# Reading a Binder Interface, One Edit at a Time

The target is a probable nicotinate-nucleotide adenylyltransferase from Thalassomonas, and the sequence shown may be one domain of it. Enzymes of this family help to make NAD.

Target sequence: MKTSDSGQTGKTHQTPGKTHDIGILGGTFDPIHLGHLNPARELLKWLGLDHLILMPAAIPPHKAGTSASAQQRAQMVKLACEQEQVFHCDERELKRQSTSYTLDTLLEIKKEHPHQRIFFVIGMDSLFTFTKWHKWQEILTLCHLVVNTRPGYELADMPIDTRQLLARHQVADVAALKQNLAGNIILAPESRWDISSTQIRQQLKSGRDCQHLLPAPVLAYIRQHQLYR

The site combines several kinds of surface. One loop, from Ala57 to Lys63, offers small and greasy residues along with His62 and the positive Lys63. Nearby lie Trp133, the polar residues Thr99, Tyr101, Thr102, Ser126 and Thr129, and a scatter of positive charge at Lys132, Arg201 and Lys205.

The binder is a minibinder of 86 residues, and it meets this site with three helices and its final residue.

Starting design: NLPDKFSPEFKKALKVFNALLDEYKRLADLAYKTGDKKYKKQMEEVQKKIAEFNKEIAKVKSEEAEILIDYVEDEADDAFILYSRM

Predicted complex (target, then binder):
Amino acid sequence: MKTSDSGQTGKTHQTPGKTHDIGILGGTFDPIHLGHLNPARELLKWLGLDHLILMPAAIPPHKAGTSASAQQRAQMVKLACEQEQVFHCDERELKRQSTSYTLDTLLEIKKEHPHQRIFFVIGMDSLFTFTKWHKWQEILTLCHLVVNTRPGYELADMPIDTRQLLARHQVADVAALKQNLAGNIILAPESRWDISSTQIRQQLKSGRDCQHLLPAPVLAYIRQHQLYR
Amino acid sequence: NLPDKFSPEFKKALKVFNALLDEYKRLADLAYKTGDKKYKKQMEEVQKKIAEFNKEIAKVKSEEAEILIDYVEDEADDAFILYSRM
């Protein structure tokens, strides 16, 4: 009775050829706010992703006062992710004991998800230095780069190495990006959310209302732990 | 968000910070060009100097100092993230 077998067995389906693509957005998230989350949602829709990883960056200690620790930054990212199932917090860079190269992060993620396209999101300033990154050519064998564009970063100011990089790797649209597993670069549409962590920290110090700028659980955590006072 | 009217004392402090940050970037470029691990160690020494600078600014109780410390701490974040990848 092969035809009467629940057919569902052969359609495990999650079919090997149908995997969800992975987006990765790094940042300090000090704190995480809607200036991170709103553009991230726009990228999710534009790329056609089901999920986006938010990855808090490892930063050598240098801040004074009531600034958030790495663990507190990560906890705030987790609280934001609990509000929306499309976001997931990944703390792996915070848990490394040594230099945190992007290559190492991508190799780990690729081992976990060997058949998925990885969209690694960077800013324009990172793009301008990318050819100096540790093993950057290997990075491109593991992912596509998605570049957040902002007003004030003009193509005319681009280093020559970056221009050559884009000439070889840039694609014009998401469909072209998805024809390959890795190796392409795309410039994302501009996103205009005028919210910054600096603005929020200043408003918290002055006692001004900032609840419309970040998720309510994140603001509650900030107040509970007396951060940014 | 730096005010145009920083006191001369705070303008001098900003110049000290910018010199430290420029040294950090220079060492990162040397680490990249040479592959010599000594430059990564020297970058760690500059990180400590920046942390000490930030601690000293944070002791000053004024609105001007609070604006400056937020600015220099954000600039250090950006540089540390960007150049740790090299």

Structures and outcomes here are all computed by a prediction model; no assay has measured any of them. Each trial tests its edits on the best design so far, and only a helpful result changes that design.

## Trial 1: Phe80Leu

Phe80 sits on helix 3 of the binder and packs against the target's Pro60 and His62. What happens when this aromatic ring becomes the smaller, still greasy Leu?

Result: the edit is predicted to be harmful, and Phe80 stays. Leu80 still packs on Pro60 and His62, and binder Gln47 even gains contacts with Pro61, while Ile81 loses its packing on Ala57. A likely reason is that Leu, smaller and not aromatic, covers these two residues less well.

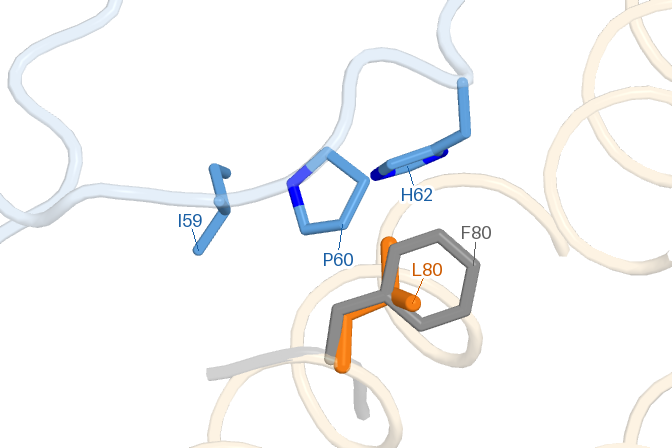
Phe80Leu beside the target's Ile59, Pro60 and His62, with the old side chain in gray, the new one in orange and the target's residues in blue. Only one of the repeated predictions is pictured each time, with dashes for its possible hydrogen bonds; a bond that most other predictions lack is treated as absent in the text.

## Trial 2: Asp74Glu and Leu82Phe

Both edits fall on helix 3. Asp74 makes a hydrogen bond to the target's Thr198 and a salt bridge with Arg201, while Leu82 packs on Ser126 and Thr129. Can Asp74 take a longer acid while Leu82 takes a ring?

Result: together they are predicted to be harmful, so neither is kept. Glu74 has only a faint contact with Ser196, Phe82 keeps Thr129 but not Ser126, and binder Asp70 loses its salt bridge with Lys205. The lost charge pairing probably contributes, though this trial can't divide the blame between the two edits.

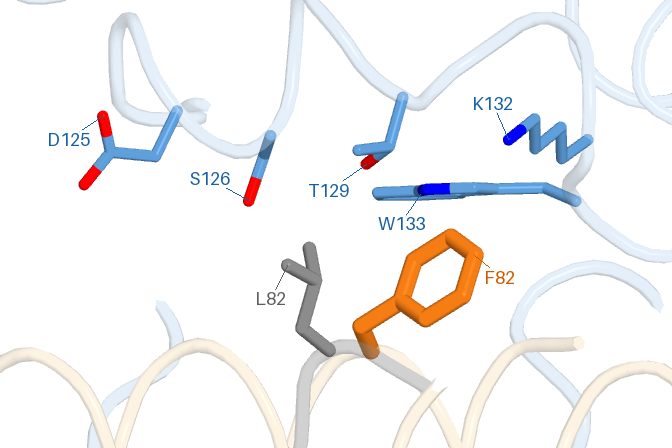
Leu82Phe with the target's Asp125, Ser126, Thr129, Lys132 and Trp133.

## Trial 3: Glu73Asn and Arg85Lys

Two more helix 3 positions change. Glu73 packs on the target's Lys63, its backbone bonds to His62, and its side chain bonds to the backbone of Ala64. Arg85 bonds to Ser126, packs on Trp133 and shares a backbone-to-backbone hydrogen bond with His134. What follows if Glu73 gives up its charge and Arg85 becomes the other long, positive residue?

Result: the pair is predicted to be helpful, and Asn73 and Lys85 join the best design so far. Asn73 keeps only the packing on Lys63. Lys85 bonds to Thr102 instead of Ser126 and keeps its other contacts. Elsewhere, Ile50 now packs on His62 and Asp70 forms a salt bridge with Arg201. Some contacts go and others arrive, so the list alone doesn't explain the gain or show which edit brings it.

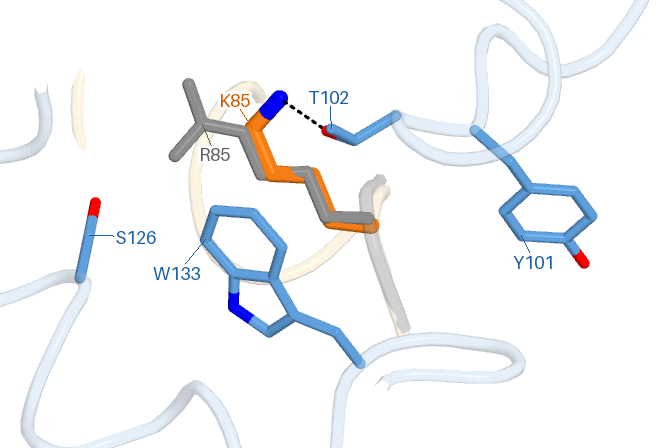
Arg85Lys with the target's Tyr101, Thr102, Ser126 and Trp133.

## Trial 4: Asp29Gln

Asp29, on helix 1 of the binder, forms a salt bridge with the target's Lys132. Does the contact need a full negative charge, or will a neutral, polar side chain do?

Result: the edit is predicted to be harmless, with no clear change either way, and the best design so far keeps Asp29. Gln29 makes a hydrogen bond to Lys132 in place of the salt bridge. Being polar, it can apparently still satisfy the lysine.

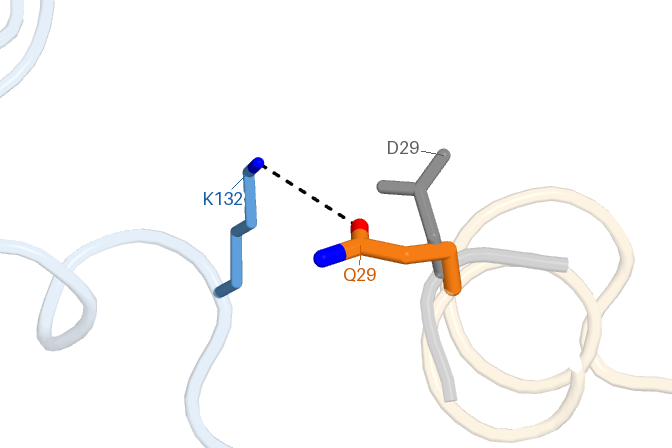
Asp29Gln facing the target's Lys132.

## Trial 5: Lys5Gln and Ala31Lys

Neither starting residue has a steady contact with the target. Lys5 lies in a loop of the binder, and Ala31 is on helix 1. Could a longer, charged side chain at position 31 find something to hold, while position 5 loses its charge?

Result: a helpful change is predicted, and both Gln5 and Lys31 are carried forward. Lys31 makes a hydrogen bond to the target's Tyr101, Gln5 still touches nothing steadily, and binder Met86 now also packs on Trp133. The new hydrogen bond is a plausible source of the gain, but the edits came as a pair and this trial doesn't separate them.

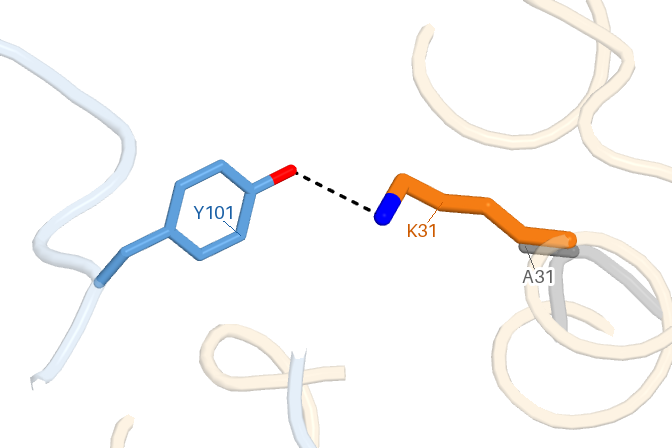
Ala31Lys reaching toward the target's Tyr101.

## Trial 6: Lys55Leu and Asp70Arg

Lys55, on helix 2, has no steady contact. Asp70, on helix 3, forms a salt bridge with the target's Arg201. What if Lys55 turns greasy and the charge at position 70 is reversed?

Result: the pair is predicted to be harmful, and the best design so far stands. Leu55 makes only a faint contact with Ala64. Arg70 packs on Gln202 and has no salt bridge, and Met86 loses Trp133, though Ile81 gains packing on Thr28. A positive side chain near Arg201 and Lys205 probably suffers from like charges, but Lys55Leu may share the blame.

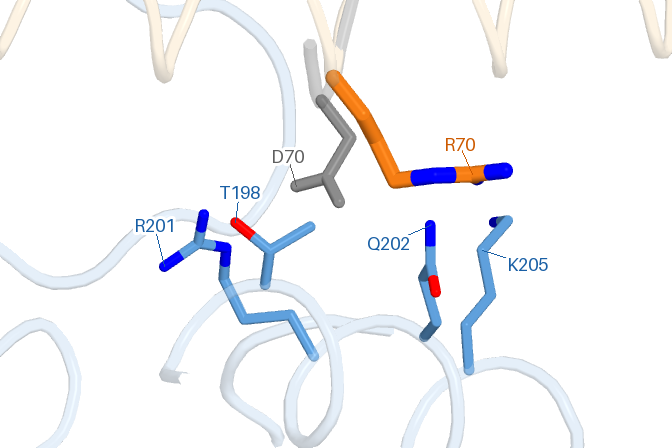
Asp70Arg among the target's Thr198, Arg201, Gln202 and Lys205.

## Trial 7: Asp70Gln and Ser84Glu

Position 70 is tested again, starting from Asp70 and its salt bridge with Arg201. Ser84, also on helix 3, only grazes the target's Thr99 and Tyr101. Is a neutral residue at 70 tolerable when an acid arrives at 84?

Result: about even, so the pair is predicted to be harmless and is not carried forward. Gln70 makes a hydrogen bond to Arg201, Glu84 packs on Thr99, and binder Glu66 newly packs on Lys205. Gln adds no positive charge here, which may be why it is tolerated, although a gain at one position could hide a loss at the other.

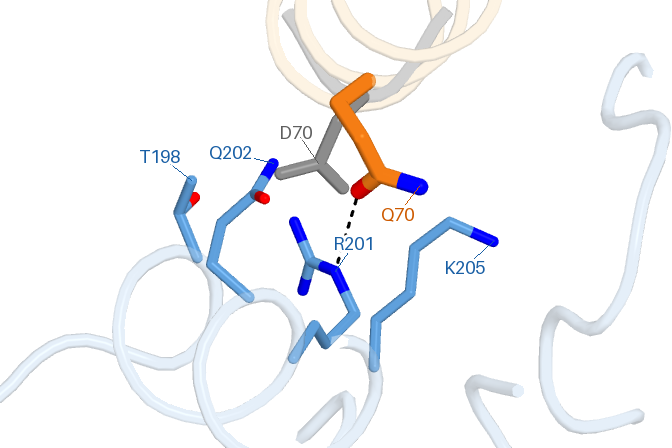
Asp70Gln among the target's Thr198, Arg201, Gln202 and Lys205.

## Trial 8: Ala51Asn and Asp77Tyr

Ala51, on helix 2, packs on the target's His62. Asp77, on helix 3, bonds to His62, forms a salt bridge with Lys63 and packs on Ile59, though it also sits near the like-charged Asp30. Would a polar residue at 51 and a large aromatic one at 77 suit this loop?

Result: the pair is predicted to be severely harmful, and both original residues stay. The model no longer settles on a reliable placement for the binder, so there are no new contacts to read. Tyr77 is bulky and lacks the negative charge that pairs with Lys63, a likely part of the problem, but the separate effect of Asn51 is unknown.

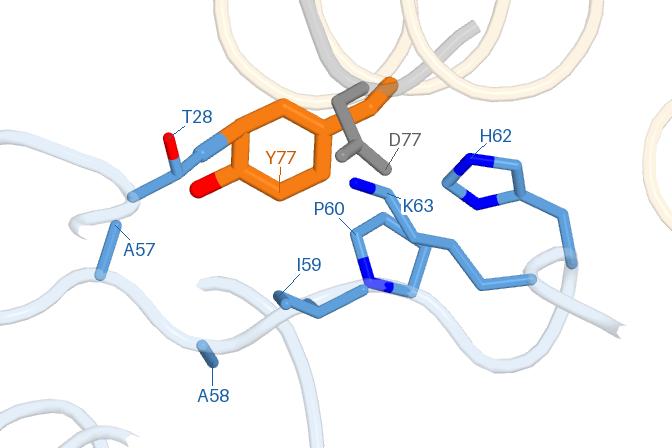
Asp77Tyr near the target's Thr28, Ala57, Ala58, Ile59, Pro60, His62 and Lys63.

## Trial 9: Lys31Leu

Lys31, on helix 1, holds its hydrogen bond to the target's Tyr101. Can a greasy side chain replace it?

Result: this edit is predicted to be harmful, so Lys31 remains. Leu31 has no steady contact. Met86 trades Trp133 for Thr129, and binder Lys40 gains packing on Thr99. The simplest reading is that Leu cannot make the hydrogen bond that Lys makes.

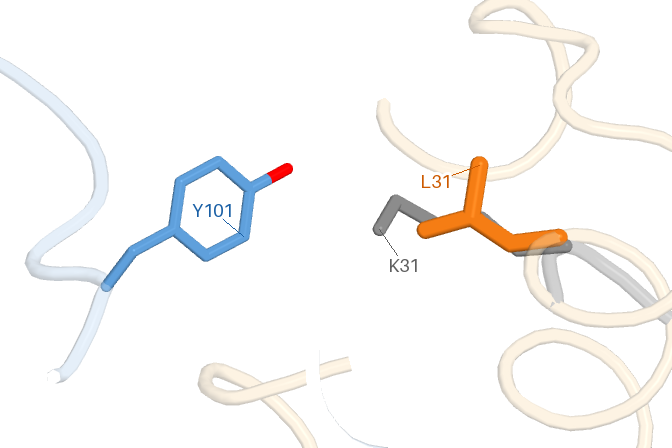
Lys31Leu beside the target's Tyr101.

## Trial 10: Lys40Glu and Ala76Ile

Lys40, on helix 2, lightly brushes the target's Ser98 and Thr99. Ala76, on helix 3, packs on His62. Does a bulkier residue at 76 grip the histidine better, with the charge at 40 reversed?

Result: far from it; the pair is predicted to be severely harmful and is dropped. Ile76 still packs on His62, and Glu40 has no steady contact. Losses appear elsewhere: Lys31 lets go of Tyr101, Ala51 of His62 and Met86 of Trp133. Extra bulk at 76 may push the binder out of its fit, but Lys40Glu cannot be cleared.

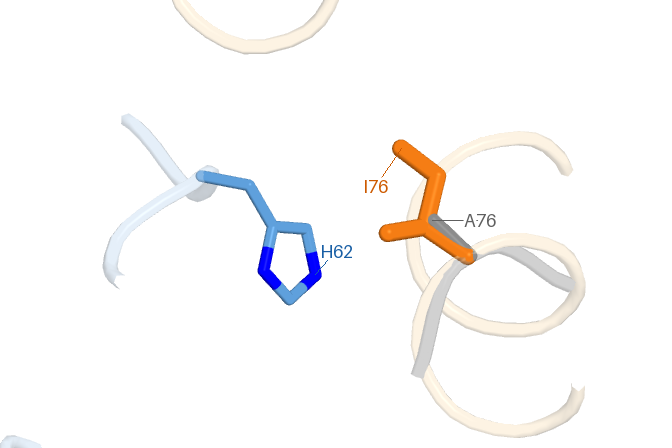
Ala76Ile against the target's His62.

## Trial 11: Tyr83His

Tyr83 is on helix 3 but has no steady contact with the target. Does it matter, then, if it becomes the smaller, more polar His?

Result: it does, since the edit is predicted to be harmful, and Tyr83 stays. His83 touches nothing steadily either, yet Leu82 loses Ser126 and Met86 loses Trp133. The effect seems to be indirect, and the contacts don't show its cause.

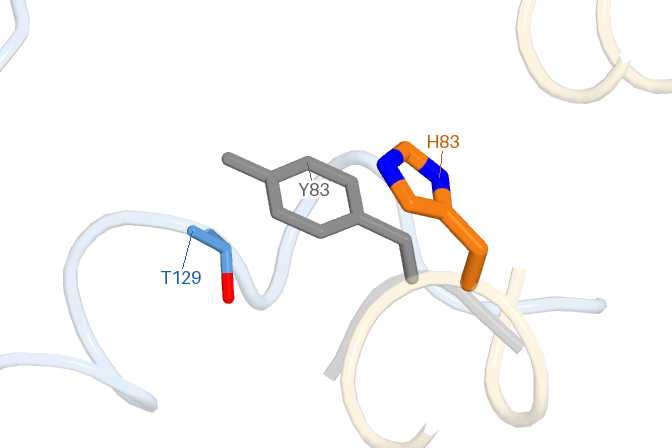
Tyr83His, with the target's Thr129.

## Trial 12: Ala51Ile

Ala51, on helix 2, packs on the target's His62, and this time it changes alone. Is there room for a larger greasy side chain?

Result: the edit is predicted to be harmful, and Ala51 is retained. Ile51 still packs on His62, but Asn54 loses its hydrogen bond to that residue's backbone, and Lys31 loses Tyr101. The added size probably disturbs a close fit.

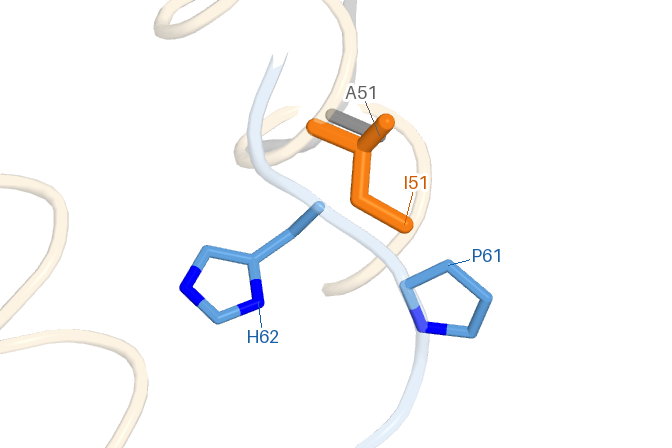
Ala51Ile near the target's Pro61 and His62.

## Trial 13: Met86Phe

Met86 is the binder's last residue, in a loop after helix 3, and it packs on the target's Lys132 and Trp133. What does an aromatic ring do in its place?

Result: here the edit is predicted to be helpful, and Phe86 enters the best design so far. It packs on Thr129 as well as Lys132 and Trp133. Leu82 exchanges Thr129 for Trp133, and Ser84 gains a hydrogen bond to Thr99. An aromatic side chain likely suits a neighbor such as Trp133.

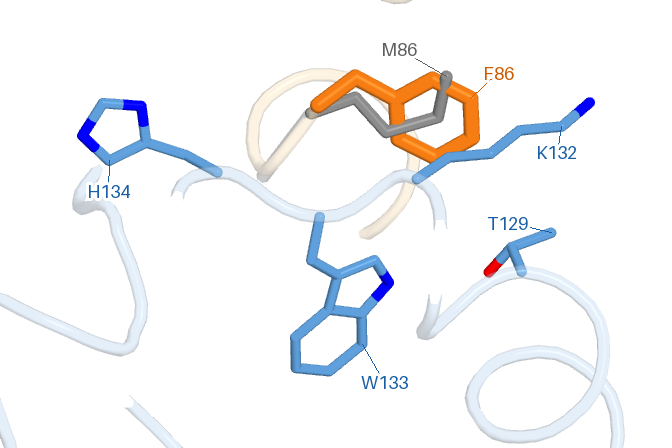
Met86Phe with the target's Thr129, Lys132, Trp133 and His134.

## Trial 14: Ile50Thr and Lys85Phe

Ile50, on helix 2, packs on the target's His62. Lys85, on helix 3, bonds to Thr102, packs on Trp133 and shares the backbone bond with His134. Could a second ring near Trp133 help, alongside a more polar residue at 50?

Result: the pair is predicted to be harmful, and neither edit is kept. Thr50 still packs on His62. Phe85 keeps Trp133 and the backbone bond but loses Thr102, and Ser84 loses Thr99. Phe has no polar group to replace the lysine's bond, a probable cost, though Ile50Thr may add its own.

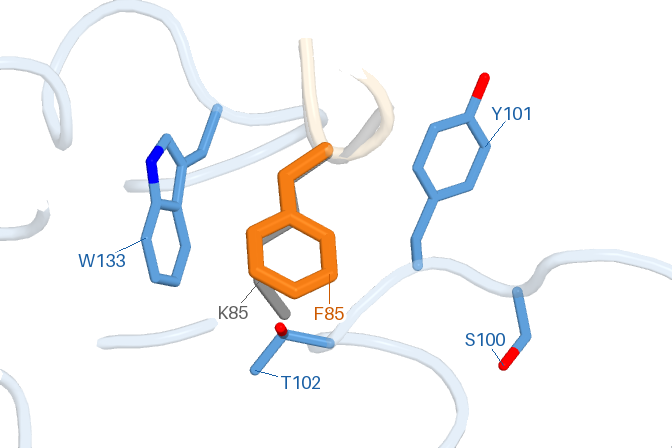
Lys85Phe with the target's Ser100, Tyr101, Thr102 and Trp133.

## Trial 15: Leu82Phe

Leu82, on helix 3, now packs on the target's Asp125, Ser126 and Trp133. Does Phe fare differently here when it is the only edit?

Result: it is predicted to be harmful, so Leu82 stays. Phe82 packs on Asp125, Ser126 and Thr129 but loses Trp133. Ser84 loses its bond to Thr99, while Ile81 gains Thr28. The larger ring probably fits less well than Leu.

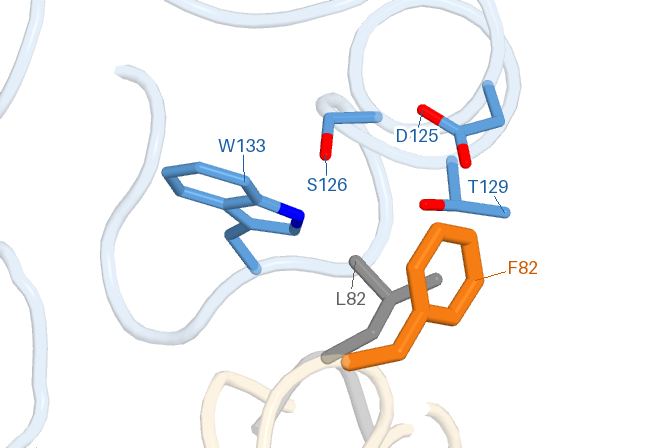
Leu82Phe with the target's Asp125, Ser126, Thr129 and Trp133.

## Trial 16: Phe86Ile

Phe86, at the binder's end, packs on the target's Thr129, Lys132 and Trp133. Will a greasy side chain without a ring serve as well?

Result: no, the edit is predicted to be harmful, and Phe86 remains. Ile86 packs only on Lys132, Leu82 loses Trp133, and Ser84 loses Thr99. Ile is smaller and not aromatic, so it likely covers less of this surface.

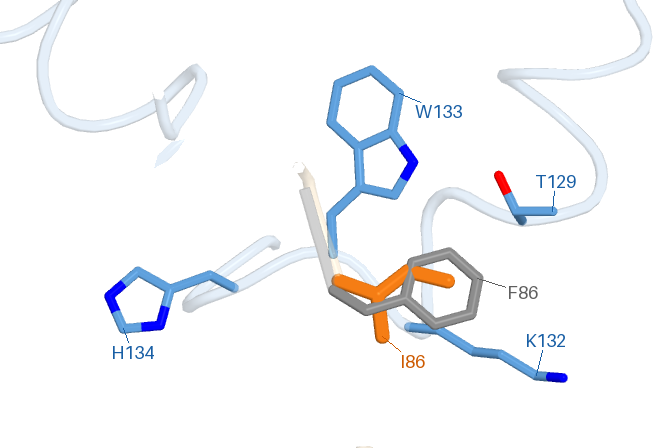
Phe86Ile with the target's Thr129, Lys132, Trp133 and His134.

## The best design overall

The overall best is the design that trial 13 produced. It carries Lys5Gln, Ala31Lys, Glu73Asn, Arg85Lys and Met86Phe, and it is predicted to be far better than the starting design.

Final design: NLPDQFSPEFKKALKVFNALLDEYKRLADLKYKTGDKKYKKQMEEVQKKIAEFNKEIAKVKSEEAEILIDYVNDEADDAFILYSKF

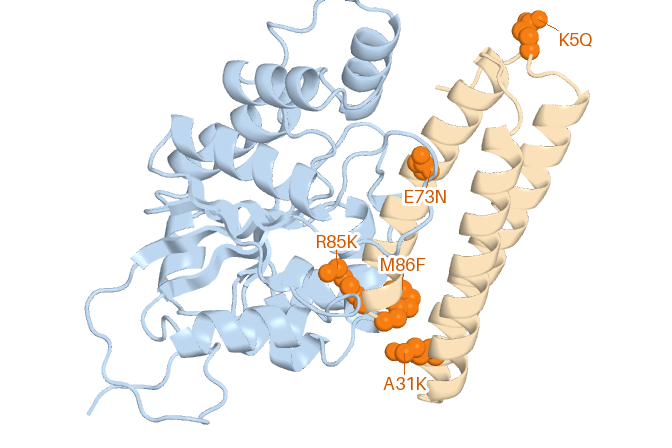
The whole final complex, with the target in pale blue, the binder in pale orange and the side chains that differ from the start as orange spheres.

## What this target wants from a binder

The predictions favor a binder whose helix 3 carries most of the interface, with helices 1 and 2 supporting it. Around the target's Pro60 and His62, they favor aromatic Phe80 over Leu. Ala51 should stay small, since Ile is harmful there on its own. Ala76 may need the same restraint, but its only test came with a second edit.

Near Trp133, shape matters as well as greasiness. Phe is favored over both Met and Ile at position 86, yet Leu is favored over Phe at position 82. Lys85 looks suitable for its polar contact with Thr102, though each edit there was paired with another. Lys31 is favored over Leu for its hydrogen bond to Tyr101.

The positive residues call for acidic or neutral polar partners. At position 29, Asp and Gln appear equivalent against Lys132. At position 70, facing Arg201, Asp and perhaps Gln are acceptable, while Arg is best avoided. Asp74 and Asp77 are worth keeping for their salt bridges with Arg201 and Lys63, although their replacements were tested only in pairs.

Finally, a residue without contacts is not always free to change: Tyr83 touches nothing steadily, yet replacing it with His is predicted to be harmful.